Substitutions in a minibinder against a nuclear transport factor 2 family protein

The target is a nuclear transport factor 2 family protein from Pseudomonadota.

Target sequence: MMKQASLQDWFEINGLFIRYATMLDHCDVEGVVGCFSASAFIESPVLGRFEGHAGIRDFAERTERVTRERKAQFRHVVSNVTAEVDGDKAKARCYLLDFYTCDGETELLSPGEYVCDLTRVGGQWLFDSRIVIMDKSFDVHM

Starting binder sequence: RRFSAEELDRLRDAYYQAEDLAENEDDMTDEDREAFDNNFDILEGFQSEFRGDDDDDDDSSSSSRAERKSNILVFFLKFF

Co-folded model of the target and the binder:
């Protein structure tokens, strides 16, 4: 049964979100990959998934490419981490503010949340899935 | 507006097809260039609808192919 994370589990899970965001923003591609289990995925409900370590590496490399080619900087600010744990499995979420600075201008790209399933492997929490929920919707008039 | 599953598949396909074509820029045939432009037009259409504006962002400055490609990648990354 899932229950609120202990203080220790919450501290470690919060650390995982921070490590992911920091590695991504600093273009540490293998650091990003290392936050994920071998079968994990990153998902956009709009555009699909990056699957497995190969897919997650592809995602991190795309972020590095933009950073380098545009001389830009992403800042994935994560906060409000909550988590529920059952043994070596967890469900967690955080708020996301994804800022992009290029040419002296800063834009908020993806305000929303990360919603995640986690697994503990070798005493370390890893993402099994990370789904983004975007606050911006498509402009809809049905 | 909310996009249908078919429209989102079209967006996804257009992005990856344009990206694949652009990776081999020096080897593009005339057919490849036409395919790239068609996919790029699709992406610009979605970008305009997603932002909800009618501005023609393509005409804001003299854009190289590399700059257009990079702008599309930034747009793509905002969904992740």
């Amino acid at each position: 049964m899932m229950k609120q994370a202990s203080l220790q589990d919450w501290f470690e899970i919060n650390g995982l979100f921070i490590r992911y965001a920091t590695m991504l923003d600093h273009c540490d591609v293998e650091g990003v990959v290392g936050c994920f289990s071998a079968s994990a995925f990153i998902e956009s409900p709009v555009l699909g998934r990056f699957e497995g370590h190969a897919g997650i590496r592809d995602f991190a490399e795309r972020t590095e490419r933009v950073t380098r080619e545009r001389k830009a900087q992403f800042r994935h600010v994560v906060s409000n981490v909550t988590a529920e744990v059952d043994g070596d499995k967890a469900k967690a979420r955080c708020y996301l503010l994804d800022f992009y600075t290029c040419d002296g201008e800063t834009e908020l790209l993806s305000p929303g949340e990360y919603v995640c399933d986690l697994t503990r492997v070798g005493g370390q929490w890893l993402f099994d899935s990370r789904i983004v929920i975007m606050d911006k919707s498509f402009d809809v008039h049905m | 507006r909310r996009f249908s599953a078919e429209e989102l598949d079209r967006l996804r396909d257009a992005y990856y097809q344009a990206e694949d074509l652009a990776e081999n820029e020096d080897d593009m045939t005339d057919e490849d260039r036409e395919a790239f432009d068609n996919n790029f037009d699709i992406l610009e259409g979605f970008q305009s609808e997603f932002r909800g504006d009618d501005d023609d962002d393509d005409d804001s400055s003299s854009s190289s192919r590399a700059e257009r490609k990079s702008n599309i990648l930034v747009f793509f990354l905002k969904f992740f």

All structures and binding effects described here are computed predictions, not experimental measurements.

1. Lys78Ser replaces a lysine in binder helix 4 that forms a salt bridge with target Glu107. In this binder, the substitution is predicted to boost binding, and the variant becomes the parent sequence. Serine loses the bridge but keeps the contact with target Leu109 and the backbone hydrogen bond to target Ser110. Binder Val74 and Phe50 now reach target Leu109 and Met134, respectively, suggesting that a smaller side chain permits a closer fit.

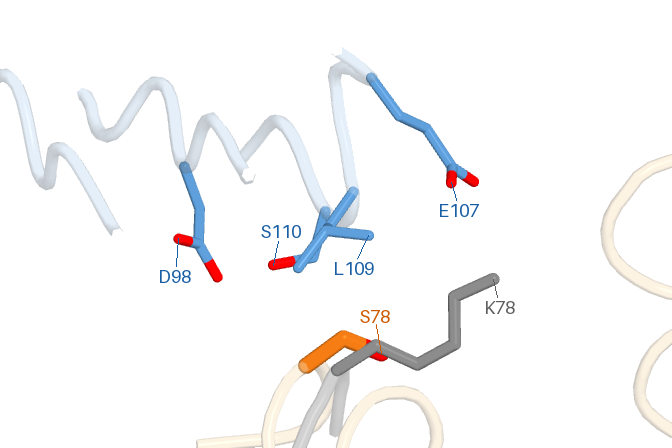
Lys78Ser, with the old side chain in gray, the new one in orange, and target residues including Glu107, Leu109 and Ser110 in blue. Dashes in these pictures mark polar contacts in a single prediction; the text counts only contacts that most of the models share.

2. Leu11His changes a helix 1 leucine that rests against target Leu47. Where this substitution is made, predicted affinity slips, so leucine stays. Histidine contacts target Val46 instead, and its polar ring probably suits this aliphatic patch less well, despite new hydrogen bonds elsewhere.

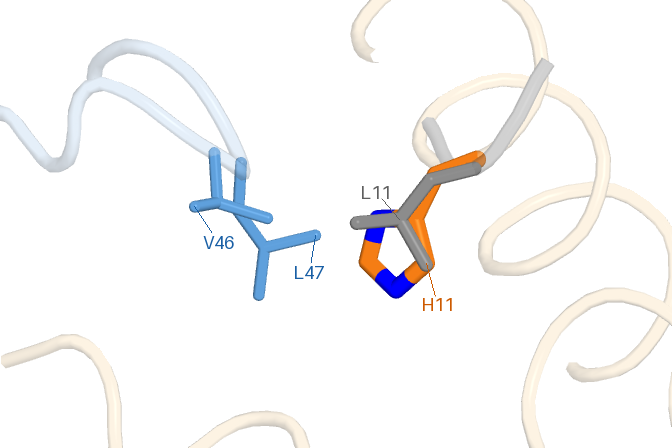
Leu11His beside target Val46 and Leu47.

3. Phe50Val shortens a helix 2 side chain that touches target Met134, Lys136 and Phe138. When it is modeled, the complex is essentially unaffected, and the parent sequence is retained. Valine keeps only the contact with target Phe138, which may be the one that matters most here.

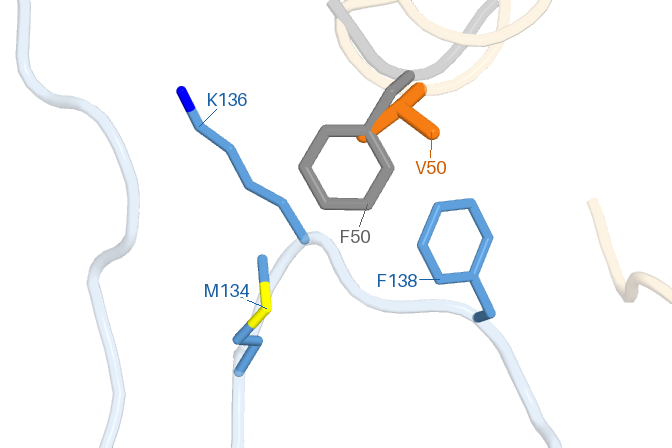
Phe50Val with target Met134, Lys136 and Phe138.

4. Leu8Met and Arg12Glu are made together in helix 1. The leucine contacts target Val46 and Phe138, while the arginine lies against target Leu47 and hydrogen bonds to the backbone of target Val46. The pair reduces predicted binding and is discarded. The binder can no longer be placed reliably. Glutamate cannot donate arginine's hydrogen bond, a plausible cause, although the two effects are not separated.

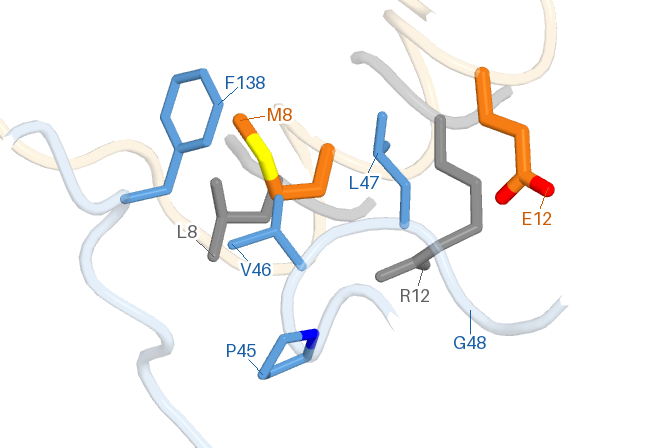
Leu8Met and Arg12Glu near target Val46, Leu47 and Phe138.

5. Phe79Glu puts an acid in place of a helix 4 ring that sits among target Val46, Leu47, Met134 and Phe138. Computed affinity falls, and phenylalanine is kept. Glutamate hydrogen bonds to target Ser44 and still touches Met134, but loses the other nonpolar partners. The new bond probably cannot repay the lost packing and the cost of burying a charge.

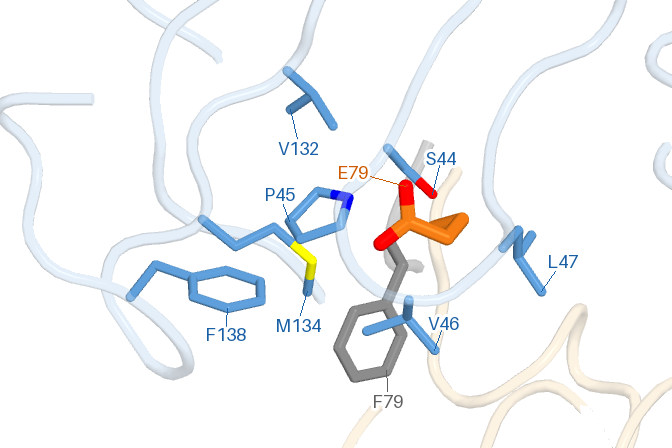
Phe79Glu among target Ser44, Val46, Leu47, Met134 and Phe138.

6. Phe3Met alters a binder loop residue that touches target Phe138, and Phe79Ser removes the ring from the hydrophobic cluster just described. When both are modeled, the complex is destabilized, and neither is kept. No dependable binding geometry emerges. Serine is probably too small and polar for the cluster, though the methionine may also contribute.

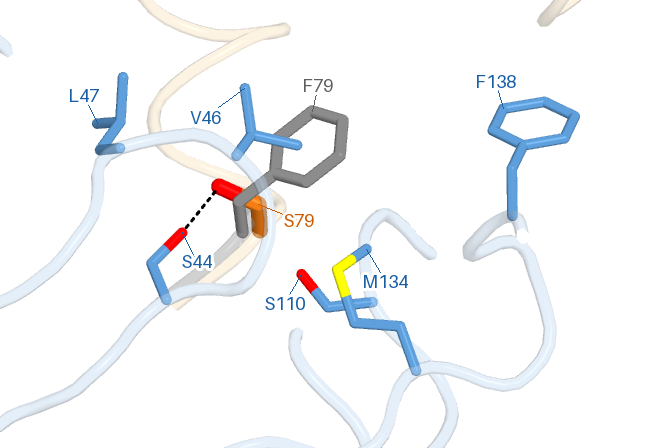
Phe79Ser with target Val46, Leu47, Met134 and Phe138.

7. Phe50Gly removes the helix 2 side chain that meets target Met134, Lys136 and Phe138. In this binder, the substitution is expected to reduce binding, so the parent sequence stands. Glycine only grazes target Ser137. Since valine is tolerated, the position seems to need some nonpolar bulk against target Phe138, and glycine may also loosen the helix.

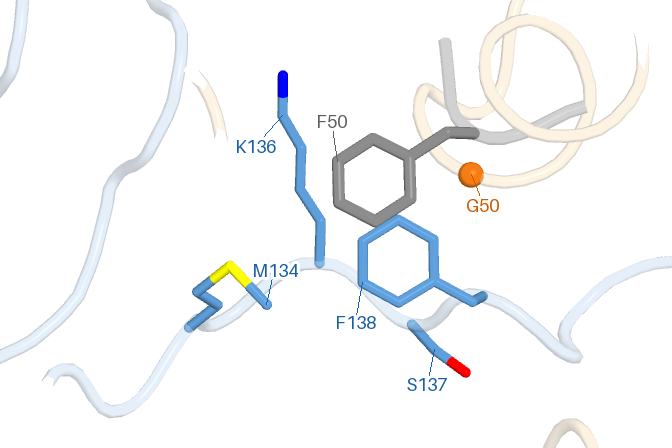
Phe50Gly with target Met134, Lys136, Ser137 and Phe138.

8. Leu73Ser replaces a helix 4 leucine in contact with target Val66. Where it is made, predicted affinity is roughly preserved, and the substitution is not adopted. Serine hardly reaches that valine, which suggests that the leucine's packing contributes little.

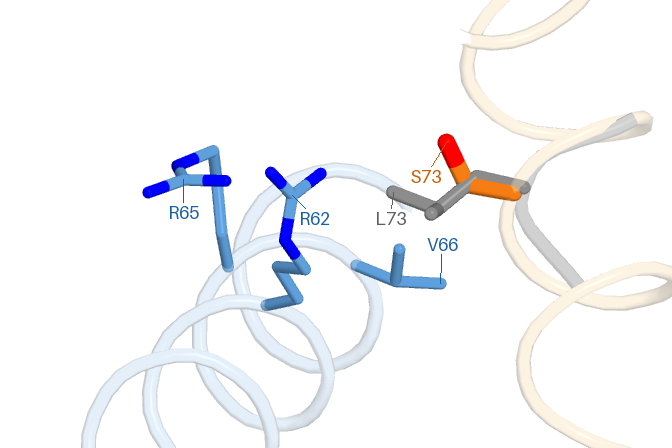
Leu73Ser facing target Arg62, Arg65 and Val66.

9. Tyr16Leu changes a helix 1 residue that brushes target Leu47, while Val74Leu enlarges a helix 4 residue touching target Val66, Tyr100 and Leu109. The modeled complex is about as stable as before, and the parent sequence remains. Binder Leu16 makes no persistent contact, and Leu74 exchanges target Leu109 for target Phe74. Both substitutions may be tolerated, or their effects may cancel.

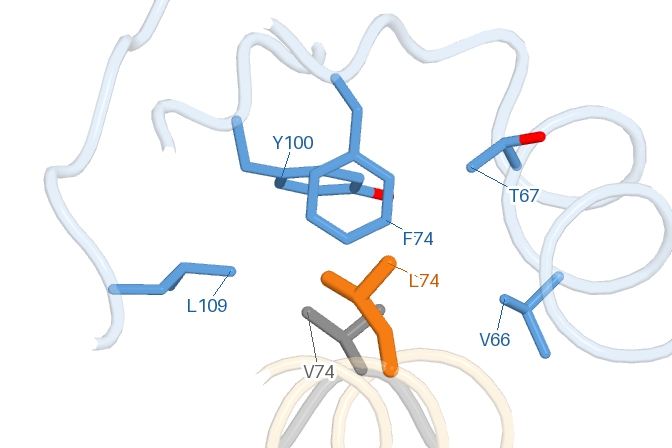
Val74Leu among target Val66, Phe74, Tyr100 and Leu109.

10. Leu77Trp and Phe79His both fall in helix 4. The leucine lies against target Phe59, Arg62 and Thr63, and the phenylalanine against target Val46, Leu47, Met134 and Phe138. Together the substitutions weaken predicted binding and are dropped. The binder shifts, leaving tryptophan without a stable partner and histidine with only a backbone hydrogen bond to target Ser110. Excess bulk at 77, added polarity at 79, or both could be responsible.

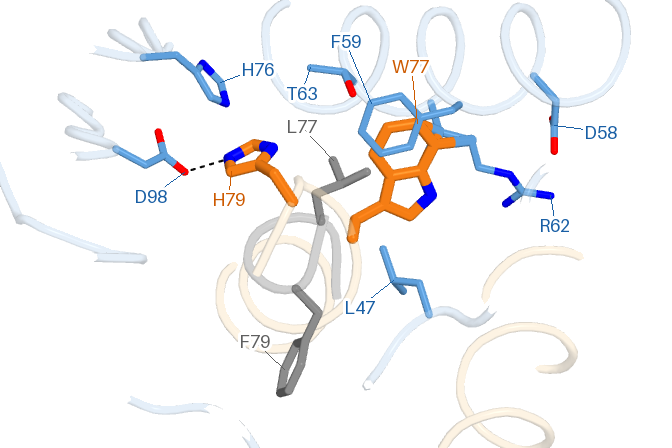
Leu77Trp and Phe79His near target Leu47, Phe59, Arg62 and Thr63.

11. Phe76Val replaces a helix 4 ring that contacts target Leu47 and target Phe50. With this substitution, computed affinity declines, and phenylalanine stays. The binder's placement becomes uncertain, so no new contacts can be assigned. Valine presumably cannot cover the same surface, and its branched side chain is less favorable in a helix.

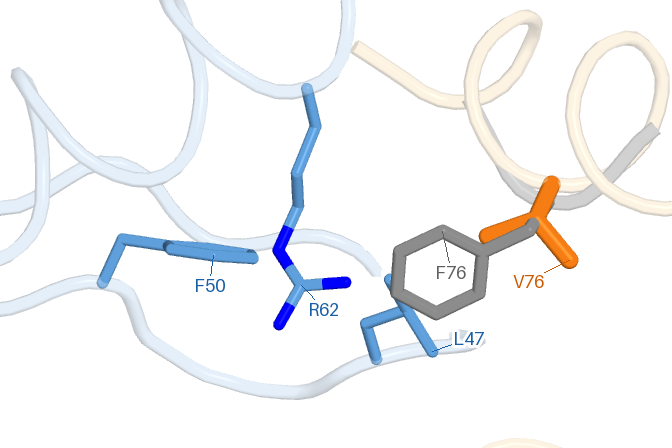
Phe76Val beside target Leu47, Phe50 and Arg62.

12. Glu23Arg reverses the charge of a helix 1 residue with no lasting target contact, and Ser70Thr adds a methyl group to a helix 4 residue touching target Arg70. When the pair is modeled, the complex is greatly stabilized, and this variant becomes the parent sequence. Binder Arg23 forms salt bridges with target Asp58 and Glu61, although the like charges of target Arg62 and Arg65 are close. Threonine keeps serine's contact, and binder Phe3 gains backbone hydrogen bonds with target Asp139 and His141. The new bridges are a likely explanation, but neither substitution is tested alone.

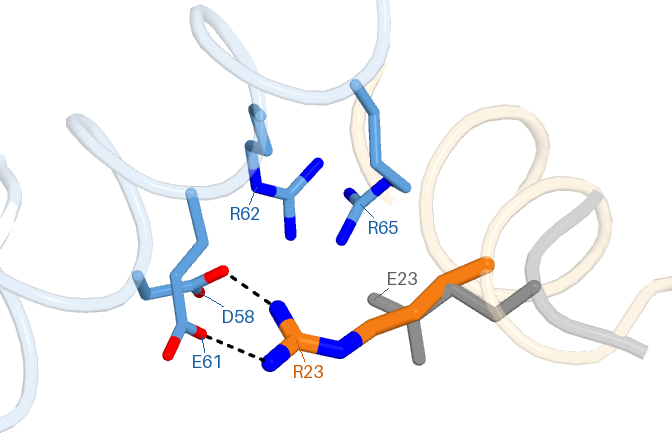
Glu23Arg with target Asp58, Glu61, Arg62 and Arg65, the old binder being superimposed on the new pose.

13. Glu67Lys reverses a helix 4 charge lying near the similarly negative target Asp103. In this binder, it does not appreciably alter predicted binding and is not carried forward. Lysine scarcely touches the aspartate, so the charges probably interact too weakly to matter.

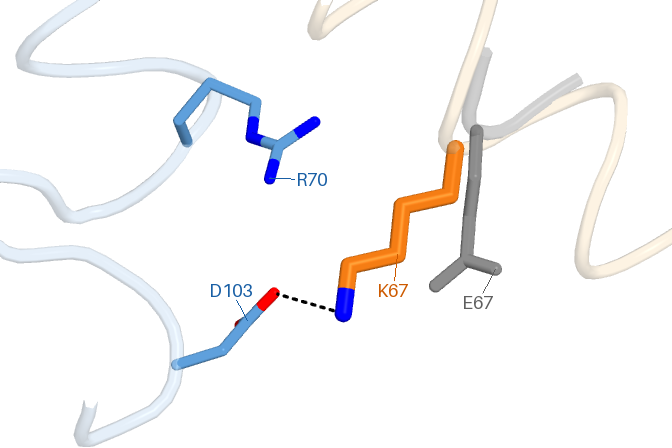
Glu67Lys near target Arg70 and Asp103.

14. Glu19Thr replaces a helix 1 glutamate that forms a salt bridge with target Arg62, and Asn71Asp changes a helix 4 asparagine hydrogen bonded to target Arg70. Where both are made, predicted affinity slips, and the parent sequence is kept. Threonine hydrogen bonds to target Arg62, while aspartate forms a salt bridge with target Arg70. The new bridge may be worth less than the old, but binder Leu11 and Phe46 also lose contact with target Phe138, leaving the cause unresolved.

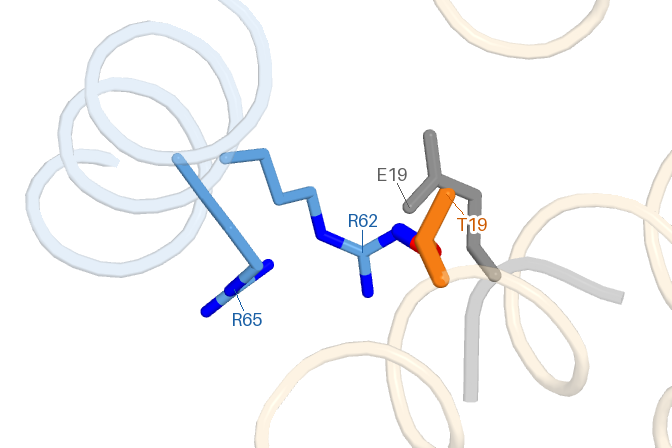
Glu19Thr facing target Arg62 and Arg65.

15. Leu8Val shortens a helix 1 residue that now rests on target Val140. The modeled complex is largely unaffected, and leucine is retained. Valine makes the same contact, so a smaller aliphatic group appears sufficient.

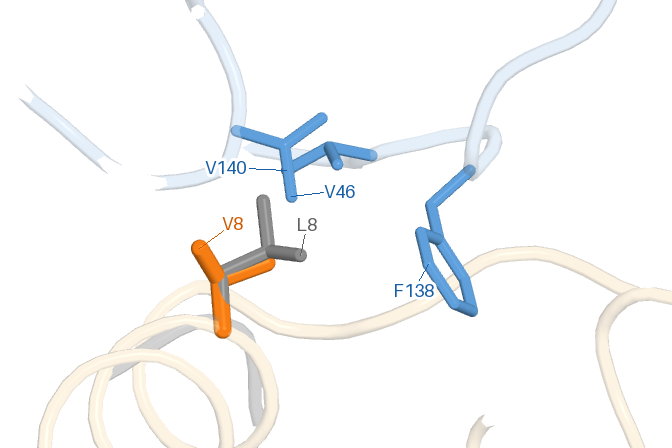
Leu8Val with target Val46, Phe138 and Val140.

16. Arg2Ile changes a binder loop residue touching target Asp139 and His141. It is paired with Tyr16His, where the tyrosine now contacts target Leu47 and Phe50 and hydrogen bonds to the former's backbone. The pair boosts predicted binding and is adopted. Isoleucine adds contact with target Val140, while histidine keeps the backbone bond and the target Phe50 contact and gains a hydrogen bond to target Arg62. Either gain could explain the result, which comes despite binder Glu19 losing its salt bridge to that arginine.

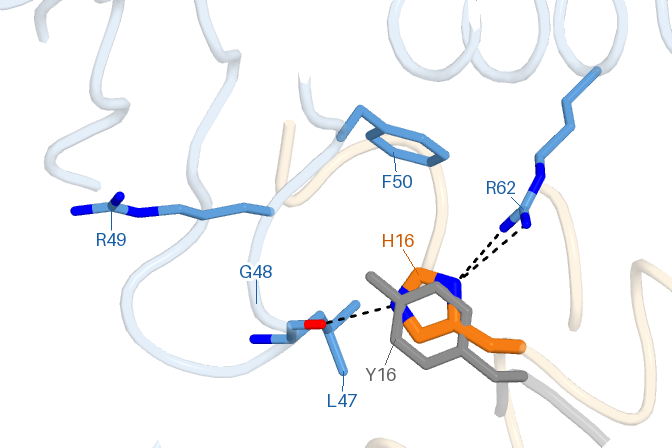
Tyr16His beside target Leu47, Phe50 and Arg62.

The best design carries Arg2Ile, Tyr16His, Glu23Arg, Ser70Thr and Lys78Ser. It is predicted to bind far better than the starting design, and its interface is modeled with confidence.

Final binder sequence: RIFSAEELDRLRDAYHQAEDLARNEDDMTDEDREAFDNNFDILEGFQSEFRGDDDDDDDSSSSSRAERKTNILVFFLSFF

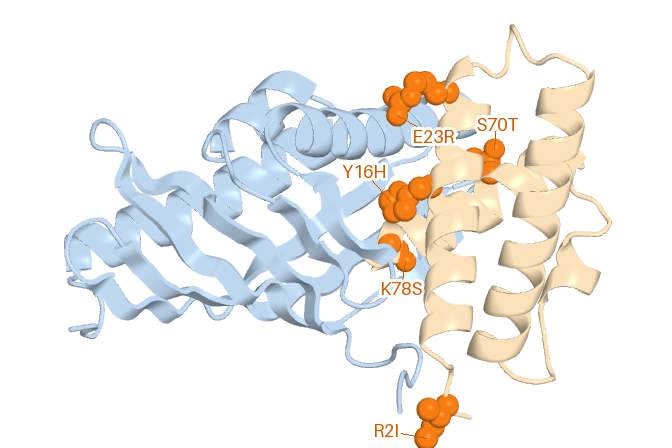
The final complex, with the target in pale blue, the binder in pale orange, and side chains that differ from the start as orange spheres.

The predictions favor a hydrophobic core on binder helix 4, with Phe76 and Phe79 against the target surface around Leu47 and Phe138. Binder Leu77 and Phe80 extend this core toward target Phe59, though neither is tested alone. Around it, the binder does best with leucine at 11, a nonpolar side chain at 50, and a small serine at 78. On the evidence of paired substitutions, the predictions also favor binder Arg23 opposite target Asp58 and Glu61, His16 near target Arg62, Ile2 against target Val140, and Thr70 beside target Arg70. Binder positions 8, 67 and 73 tolerate the single substitutions tried. The changes to avoid are shrinking the ring at 76, placing polar residues at 11 or 79, removing the side chain at 50 and, less certainly, reversing the charge at 12 or enlarging residue 77.